# Antibody substitutions against a Mesorhizobium DUF6894 protein

The surface covered by this antibody Fv spans a helix rich in acidic residues, neighbouring strands and nearby loops of a DUF6894 domain-containing protein from Mesorhizobium sp.

Target: MRFFFDLVQDGVLSADDTGLDFGTAEAAKAEAARTVLEVAADLFHNPFRSLAIQLRDPSGRMIHIAELRFYARDMP

Starting Fv: VH: QVQLVQSGSEVKKPGASVTVSCKASGYTVPDALSHWVRQAPGQGLEWIGWILEYWGITNYGQKFEDRVSMTRETSISTAYMELRSLRSDDTAVYYCLTTWRRYGELFEYWGQGTLVTVSS VL: DIQMTQSPSTLSASVGDRVTITCRASQTVSTRLAWYQQKPGKAPNILIYKASTLQNGVPARFSGGGSGTEFTLTISGLQPDDFATYYCQQYYGKPYTFGQGTKVEIK

Co-folded model of the target and the binder:
Amino acid sequence: MRFFFDLVQDGVLSADDTGLDFGTAEAAKAEAARTVLEVAADLFHNPFRSLAIQLRDPSGRMIHIAELRFYARDMP
Amino acid sequence: QVQLVQSGSEVKKPGASVTVSCKASGYTVPDALSHWVRQAPGQGLEWIGWILEYWGITNYGQKFEDRVSMTRETSISTAYMELRSLRSDDTAVYYCLTTWRRYGELFEYWGQGTLVTVSS
Amino acid sequence: DIQMTQSPSTLSASVGDRVTITCRASQTVSTRLAWYQQKPGKAPNILIYKASTLQNGVPARFSGGGSGTEFTLTISGLQPDDFATYYCQQYYGKPYTFGQGTKVEIK
């Protein structure tokens, strides 16, 4: 089954038009979690407050969201 | 196993453009970074930039930002690097490489390199 | 740009020797430092990343150390296959930059 990994960075969507095949939806969801963590590490030069993978199934339906939020501030 | 196969060597004149392709075979993941690195004859290594191929998100070295474009054609698992306004000091072997991490383990695969010669 | 300076530029050694290559960064790169090996006509191979983490499949005689601005690559018990050029690379700041290289030659 082919699943699509749409990336949302601070509300800006970048659609996945490639997709990746998995035997189960559970495997695809696990991959979405790993993907969002690794992309976050690569984007540290362009800070974000929110980063998500929105997982779509072959029918185009969003079935899962893996989201990270980052907050940082100076202490007075 | 990932295998990266690059396009063949090129000879160009100053002021021209070159595009080097990098075709991947084997398993990869959406967060894989595709980097481009060059090496002038007898010199060290120079990083040019990376692309997240699944989304077309790029990050270029400042030296190249006005002259480089990195793109991809996902249906054929191929990344492209275009370098414009070539100068003689752009003569180098150009490498593509793909990297990702899973559970602390690094995966890194290099193409064979593409010689680009810029001569008048 | 973060400048990476390796020493020595060239190192002569014999099989079985312990060799150490030093890499110094012009500003902190934390532990975001990799070491590469390159043989003539070949693409580089990563040996170490995150300053001290050995890449899977790399022999245990290779080790890395340091953080911040000073880093080392050590080869304990040099083998014939280890005569090559070695590069450090920082991936802390854009652009990612390499040291100028250290050539390890047979004595």

All structures and binding outcomes here are predictions, with no measurements behind them. Antibody residues are marked HC (heavy chain) or LC (light chain) and numbered sequentially along each chain; unmarked residues belong to the target. Each round was compared with the best design so far, called the reference.

## Round 1: HC R101Y and LC Y96R

HC Arg101 grazed Glu38, while LC Tyr96 had no stable contact. When both substitutions went in, predicted affinity fell sharply. No reliable binding pose emerged, and such sparse original contacts do not explain why.

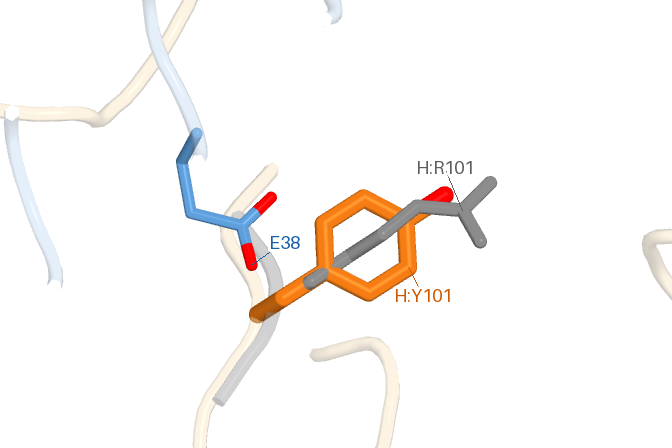
HC R101Y overlaid on the reference pose near Glu38, with the old side chain gray, the new one orange and the target blue. Here and below, any dashes link polar atoms that lie close in one sampled model; a bond that most other predictions lack is treated as absent in the text.

## Round 2: LC Y92R/G93K

Neither CDR-L3 residue held a steady contact. Under this variant, the modelled interaction was essentially unaffected, and the reference stayed. HC Trp50 gained packing on Asp42, but the new positive side chains found no lasting partner, even on this acidic target.

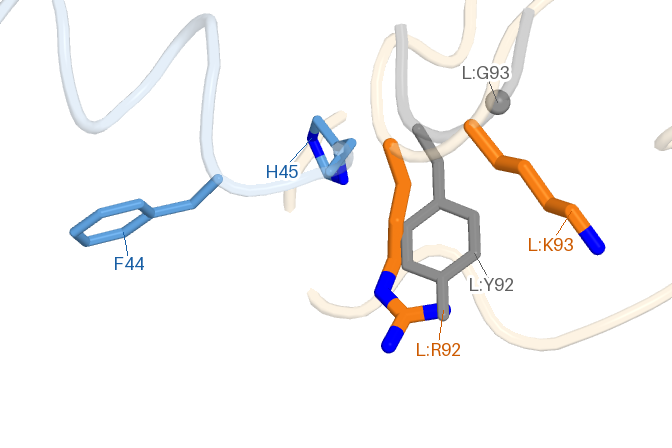
LC Y92R/G93K near Phe44 and His45.

## Round 3: LC Y92N/G93V

The same noncontacting pair became asparagine and valine. Predicted binding was preserved, and the reference stood. LC Asn92 made a backbone hydrogen bond to His45 and LC Lys94 packed there, but these additions apparently counted for little.

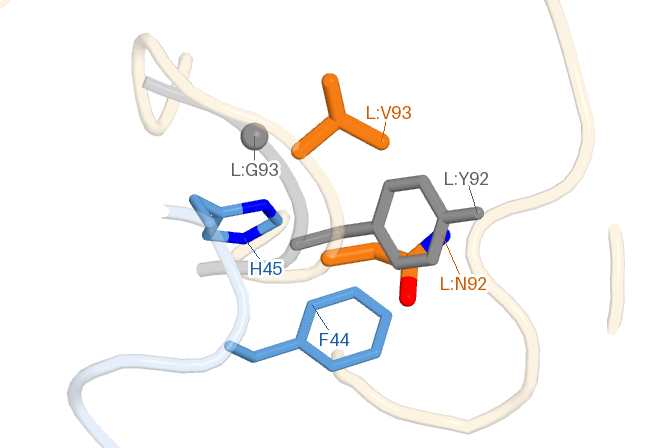
LC Y92N/G93V beside Phe44 and His45.

## Round 4: HC D31G/Y54L and LC K94R

HC Asp31 packed on Thr35 and Glu38, close to the like charges of Glu31 and Glu38. HC Tyr54 lay against Asp16 and Thr18 and hydrogen-bonded to the Gly19 backbone; LC Lys94 had no steady partner.

With these substitutions, predicted affinity held, leaving the reference unchanged. HC Leu54 retained only Asp16, while HC Gly31 and LC Arg94 merely brushed the target. Relief of charge repulsion may have offset lost contacts.

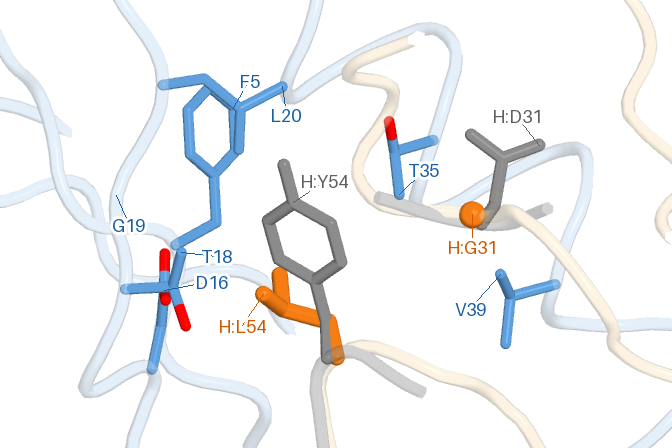
HC D31G/Y54L with Asp16, Thr18, Gly19, Thr35 and Val39.

## Round 5: HC L33D/W50K and LC K94L

HC Leu33 rested on Asp42 and HC Trp50 on Leu43, while LC Lys94 made no lasting contact. Interaction was predicted to be strongly disfavoured, with no dependable pose. Aspartate facing Asp42 could repel it, and lysine is a poor match for greasy Leu43, though neither effect was isolated.

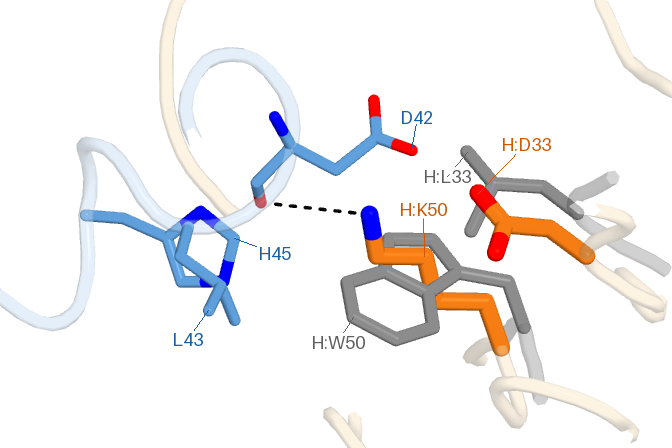
HC L33D/W50K near Asp42, Leu43 and His45.

## Round 6: HC L33S and LC Y92F

HC Leu33 packed on Asp42; LC Tyr92 had no regular partner. The mutant's computed binding was diminished. Neither new residue engaged the target steadily, and HC Asp31 lost Thr35. Serine was probably too short to replace leucine's packing.

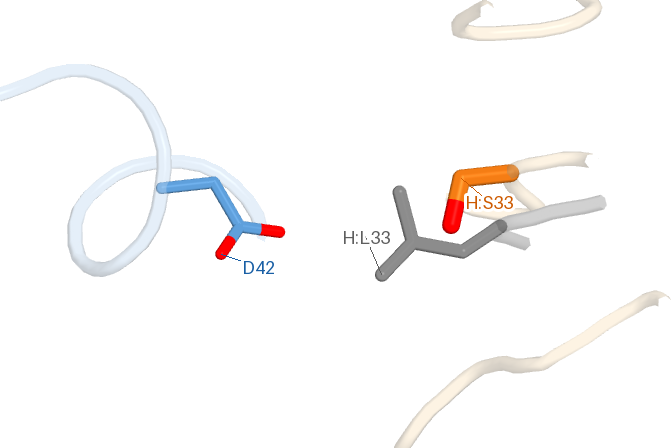
HC L33S opposite Asp42.

## Round 7: HC Y54A/W55Y

HC Tyr54 covered the Asp16 loop. HC Trp55 hydrogen-bonded to the Phe5 backbone and packed against Leu7, Ser14, Thr35, Val39 and Ile53. When both were replaced, predicted affinity dropped steeply, and no credible pose remained. Shrinking adjacent aromatics likely removed too much packing at once.

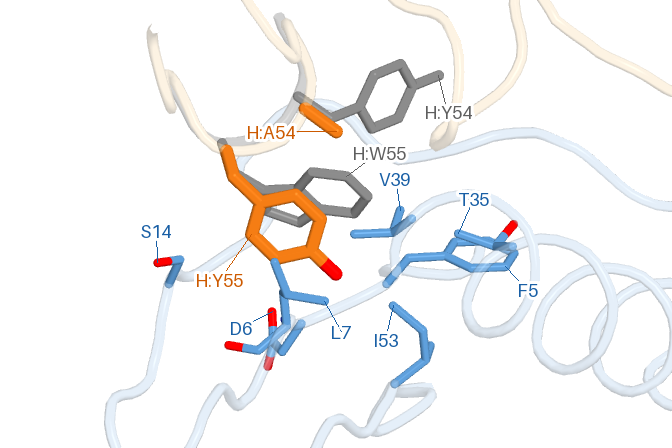
HC Y54A/W55Y overlaid on the reference pose near Phe5, Leu7, Val39 and Ile53.

## Round 8: HC W55L/R102E

HC Trp55 sat between strands and helix, while HC Arg102 formed a salt bridge with Glu31 and lay against Arg34. The modelled interaction was heavily disfavoured, without a trustworthy pose. Leucine lacks tryptophan's broad ring and hydrogen-bond donor, and glutamate would repel Glu31; either could have contributed.

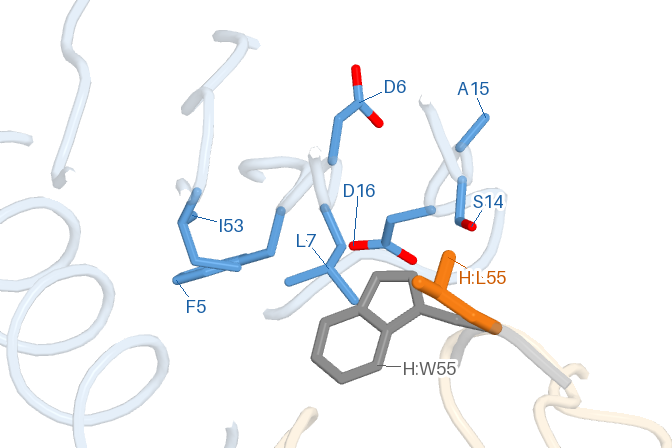
HC W55L overlaid on the reference pose near Phe5, Leu7, Ser14 and Ile53.

## Round 9: HC Y54Q/I57H

HC Tyr54 contacted Asp16, Thr18 and Gly19, whereas HC Ile57 skimmed Leu7 and Ser14. This mutant showed weaker predicted binding. HC Gln54 hydrogen-bonded to Asp16 and HC His57 to Ser14, but the Thr18 and Gly19 contacts disappeared. New hydrogen bonds may not repay the cost of stripping water from polar groups.

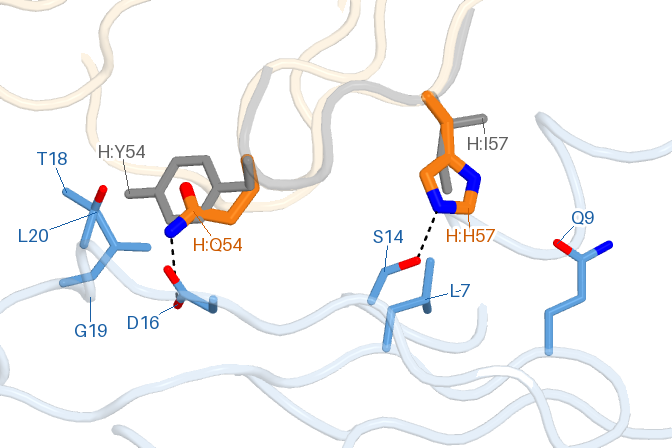
HC Y54Q/I57H near Leu7, Ser14, Asp16 and Gly19.

## Round 10: HC R101H and LC Y92F

HC Arg101 lightly touched Glu38, and LC Tyr92 lacked a steady contact. With both substitutions, predicted affinity held and the reference was kept. HC His101 still grazed Glu38, and LC Phe92 made a backbone hydrogen bond to His45. Tolerance of phenylalanine here suggested that HC L33S caused the loss in round 6.

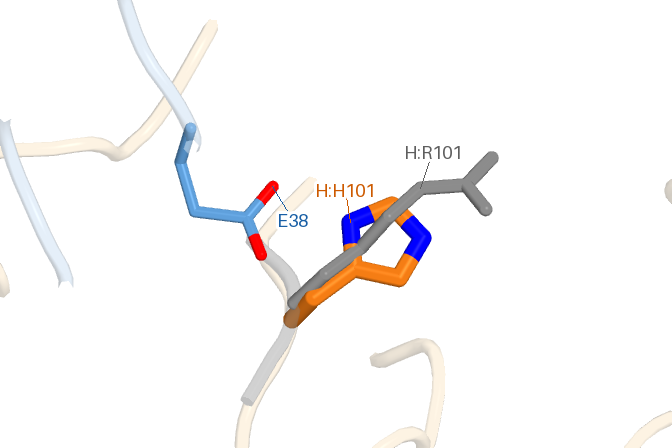
HC R101H beside Glu38.

## Round 11: HC Y54T and LC G93S

HC Tyr54 spanned Asp16, Thr18 and Gly19; LC Gly93 had no stable partner. Under this variant, the predicted interaction was favoured, and it became the reference. HC Thr54 kept only Asp16 and LC Ser93 stayed unengaged, but HC Arg101 gained a salt bridge to Glu38. The benefit may therefore have been indirect.

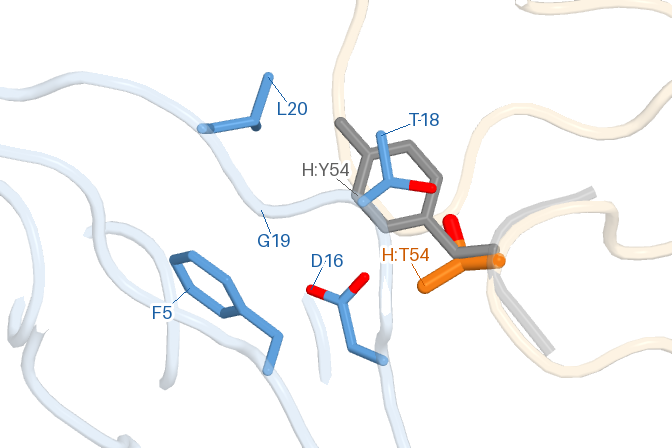
HC Y54T near Asp16, Thr18 and Gly19.

## Round 12: HC P30M/I57V

In the new reference, HC Pro30 packed on Phe5, Leu20 and Glu31, and HC Ile57 brushed Leu7, Gln9 and Leu43. The mutant's predicted binding was diminished. HC Met30 kept Phe5 and Leu20 but not Glu31, and HC Val57 remained peripheral. The bridge from HC Arg101 to Glu38 vanished, perhaps outweighing new hydrogen bonds to Thr18 and His45.

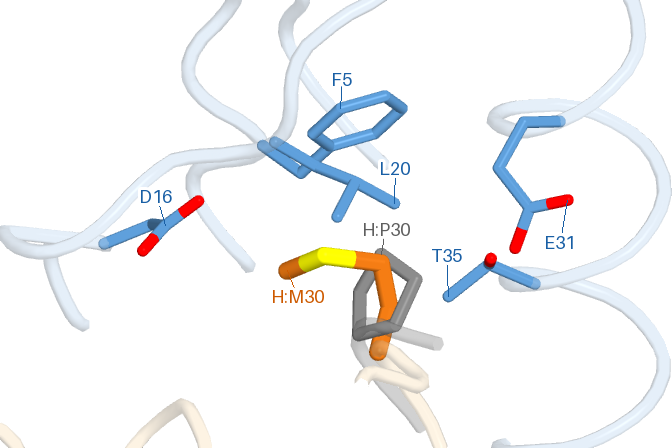
HC P30M near Phe5, Leu20 and Glu31.

## Round 13: HC W55A/R102E/Y103D

HC Trp55 occupied its largely hydrophobic site, HC Arg102 paired with Glu31, and HC Tyr103 packed on and hydrogen-bonded to Arg34. When all three changed, predicted affinity plunged and no convincing pose was found. Removing the large ring while adding acids near an acidic helix probably undermined both patches.

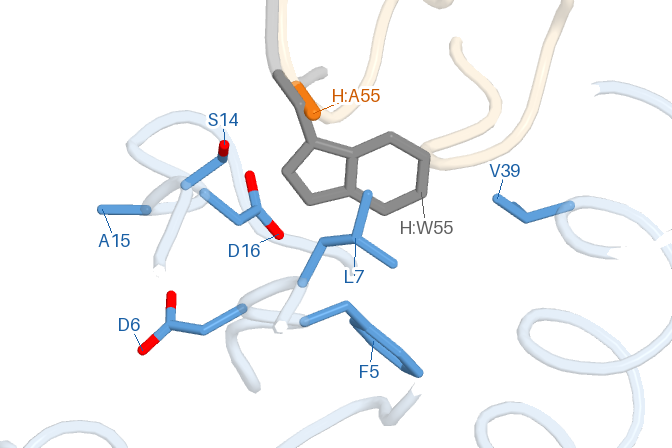
HC W55A overlaid on the reference pose near Phe5, Leu7 and Val39.

## Round 14: HC P30M/T54Y/E105R

HC Pro30 touched Phe5, Leu20 and Glu31, HC Thr54 touched only Asp16, and HC Glu105 had no steady contact. The computed interaction was favoured, making this the reference.

HC Met30 kept proline's partners and added Thr35. The restored HC Tyr54 packed on Asp16, Thr18 and Leu20, hydrogen-bonding to Asp16 and the Gly19 backbone. HC Arg105 made no stable contact, though its charge may suit an acidic target. Since methionine also featured in round 12, any benefit from it seemed to depend on context.

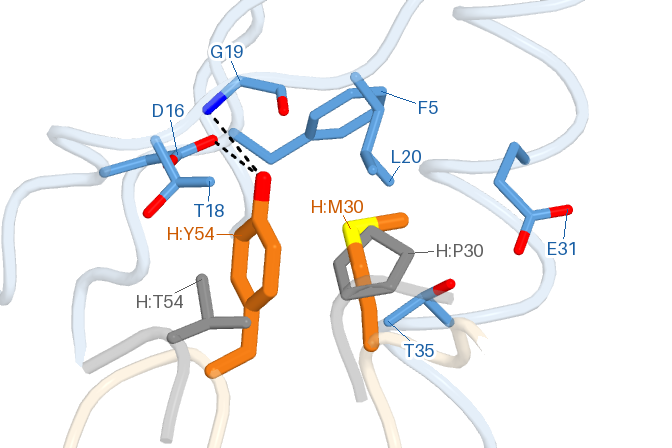
HC P30M/T54Y with Phe5, Asp16, Gly19, Leu20 and Thr35.

## Round 15: HC D31S/E53T

HC Asp31 now formed a salt bridge with Arg34 but still pressed against like-charged Glu38; HC Glu53 had no lasting partner. Predicted binding was enhanced, and the mutant became the reference.

HC Ser31 hydrogen-bonded to Glu38, which also exchanged its salt bridge with HC Arg101 for one with HC Arg102. HC Thr53 stayed unengaged. Removing two acids plausibly eased repulsion, with serine keeping a contact that glycine had largely given up in round 4.

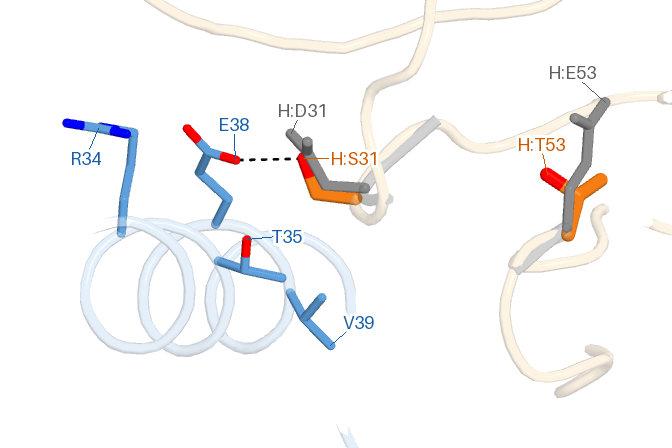
HC D31S/E53T near Arg34, Thr35, Glu38 and Val39.

## Round 16: HC W50H/W55Y

HC Trp50 now only skimmed Asp42 and Leu43, while HC Trp55 bonded to the Phe5 backbone and packed on Leu7, Ser14, Thr35 and Ile53. With both replaced, predicted affinity fell. HC His50 made no steady contact, and HC Tyr55 kept the hydrogen bond but lost Thr35 and Ile53. The smaller ring likely filled the site less completely.

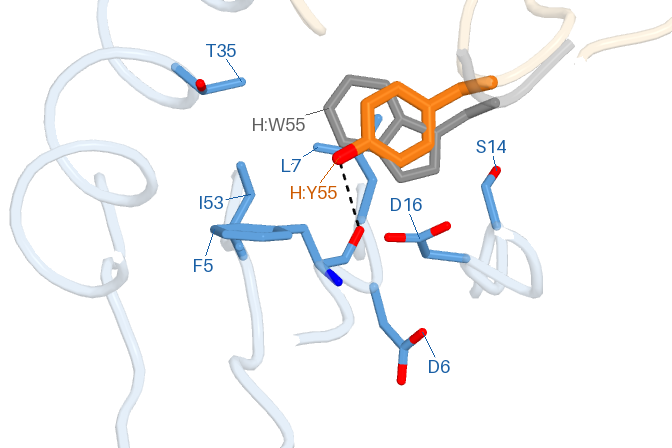
HC W55Y near Phe5, Leu7, Thr35 and Ile53.

## The resulting Fv

The best design came from round 15 and carried HC P30M/D31S/E53T/E105R and LC G93S. Its predicted binding was far better than at the start, with a confidently modelled interface.

Final Fv: VH: QVQLVQSGSEVKKPGASVTVSCKASGYTVMSALSHWVRQAPGQGLEWIGWILTYWGITNYGQKFEDRVSMTRETSISTAYMELRSLRSDDTAVYYCLTTWRRYGRLFEYWGQGTLVTVSS VL: DIQMTQSPSTLSASVGDRVTITCRASQTVSTRLAWYQQKPGKAPNILIYKASTLQNGVPARFSGGGSGTEFTLTISGLQPDDFATYYCQQYYSKPYTFGQGTKVEIK

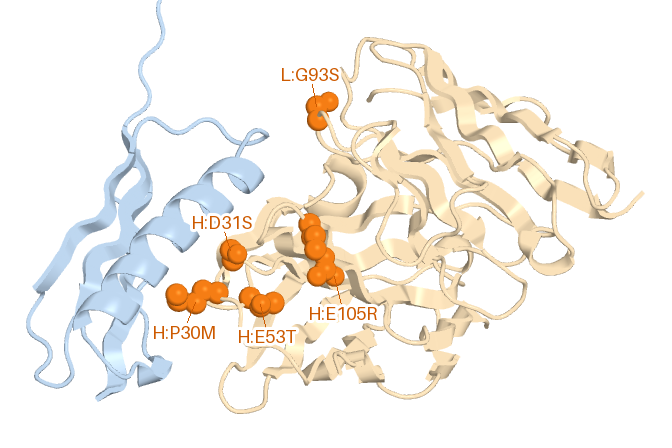
The final complex, with the target pale blue, the binder pale orange and side chains differing from the start as orange spheres.

## What this target wants

The predictions favoured an interface carried by the heavy chain, with HC Trp55 reaching Phe5, Leu7, Thr35 and Ile53. Every variant replacing it fared worse, although each included other substitutions. Around it, they favoured hydrophobic packing from HC Met30 on Phe5 and Leu20, HC Leu33 on Asp42 and HC Leu52 on Val39. HC Tyr54 suited the Asp16 loop, though leucine and threonine were tolerated in some combinations.

Along the acidic helix, the models preferred a small neutral hydrogen-bond donor at HC 31 and arginine at HC 102, pairing with Glu31 and Glu38. LC 92 and 93 accepted varied side chains. The predictions argued against placing acids opposite Glu31, Glu38 or Asp42, and against shrinking HC Trp55 or HC Leu33.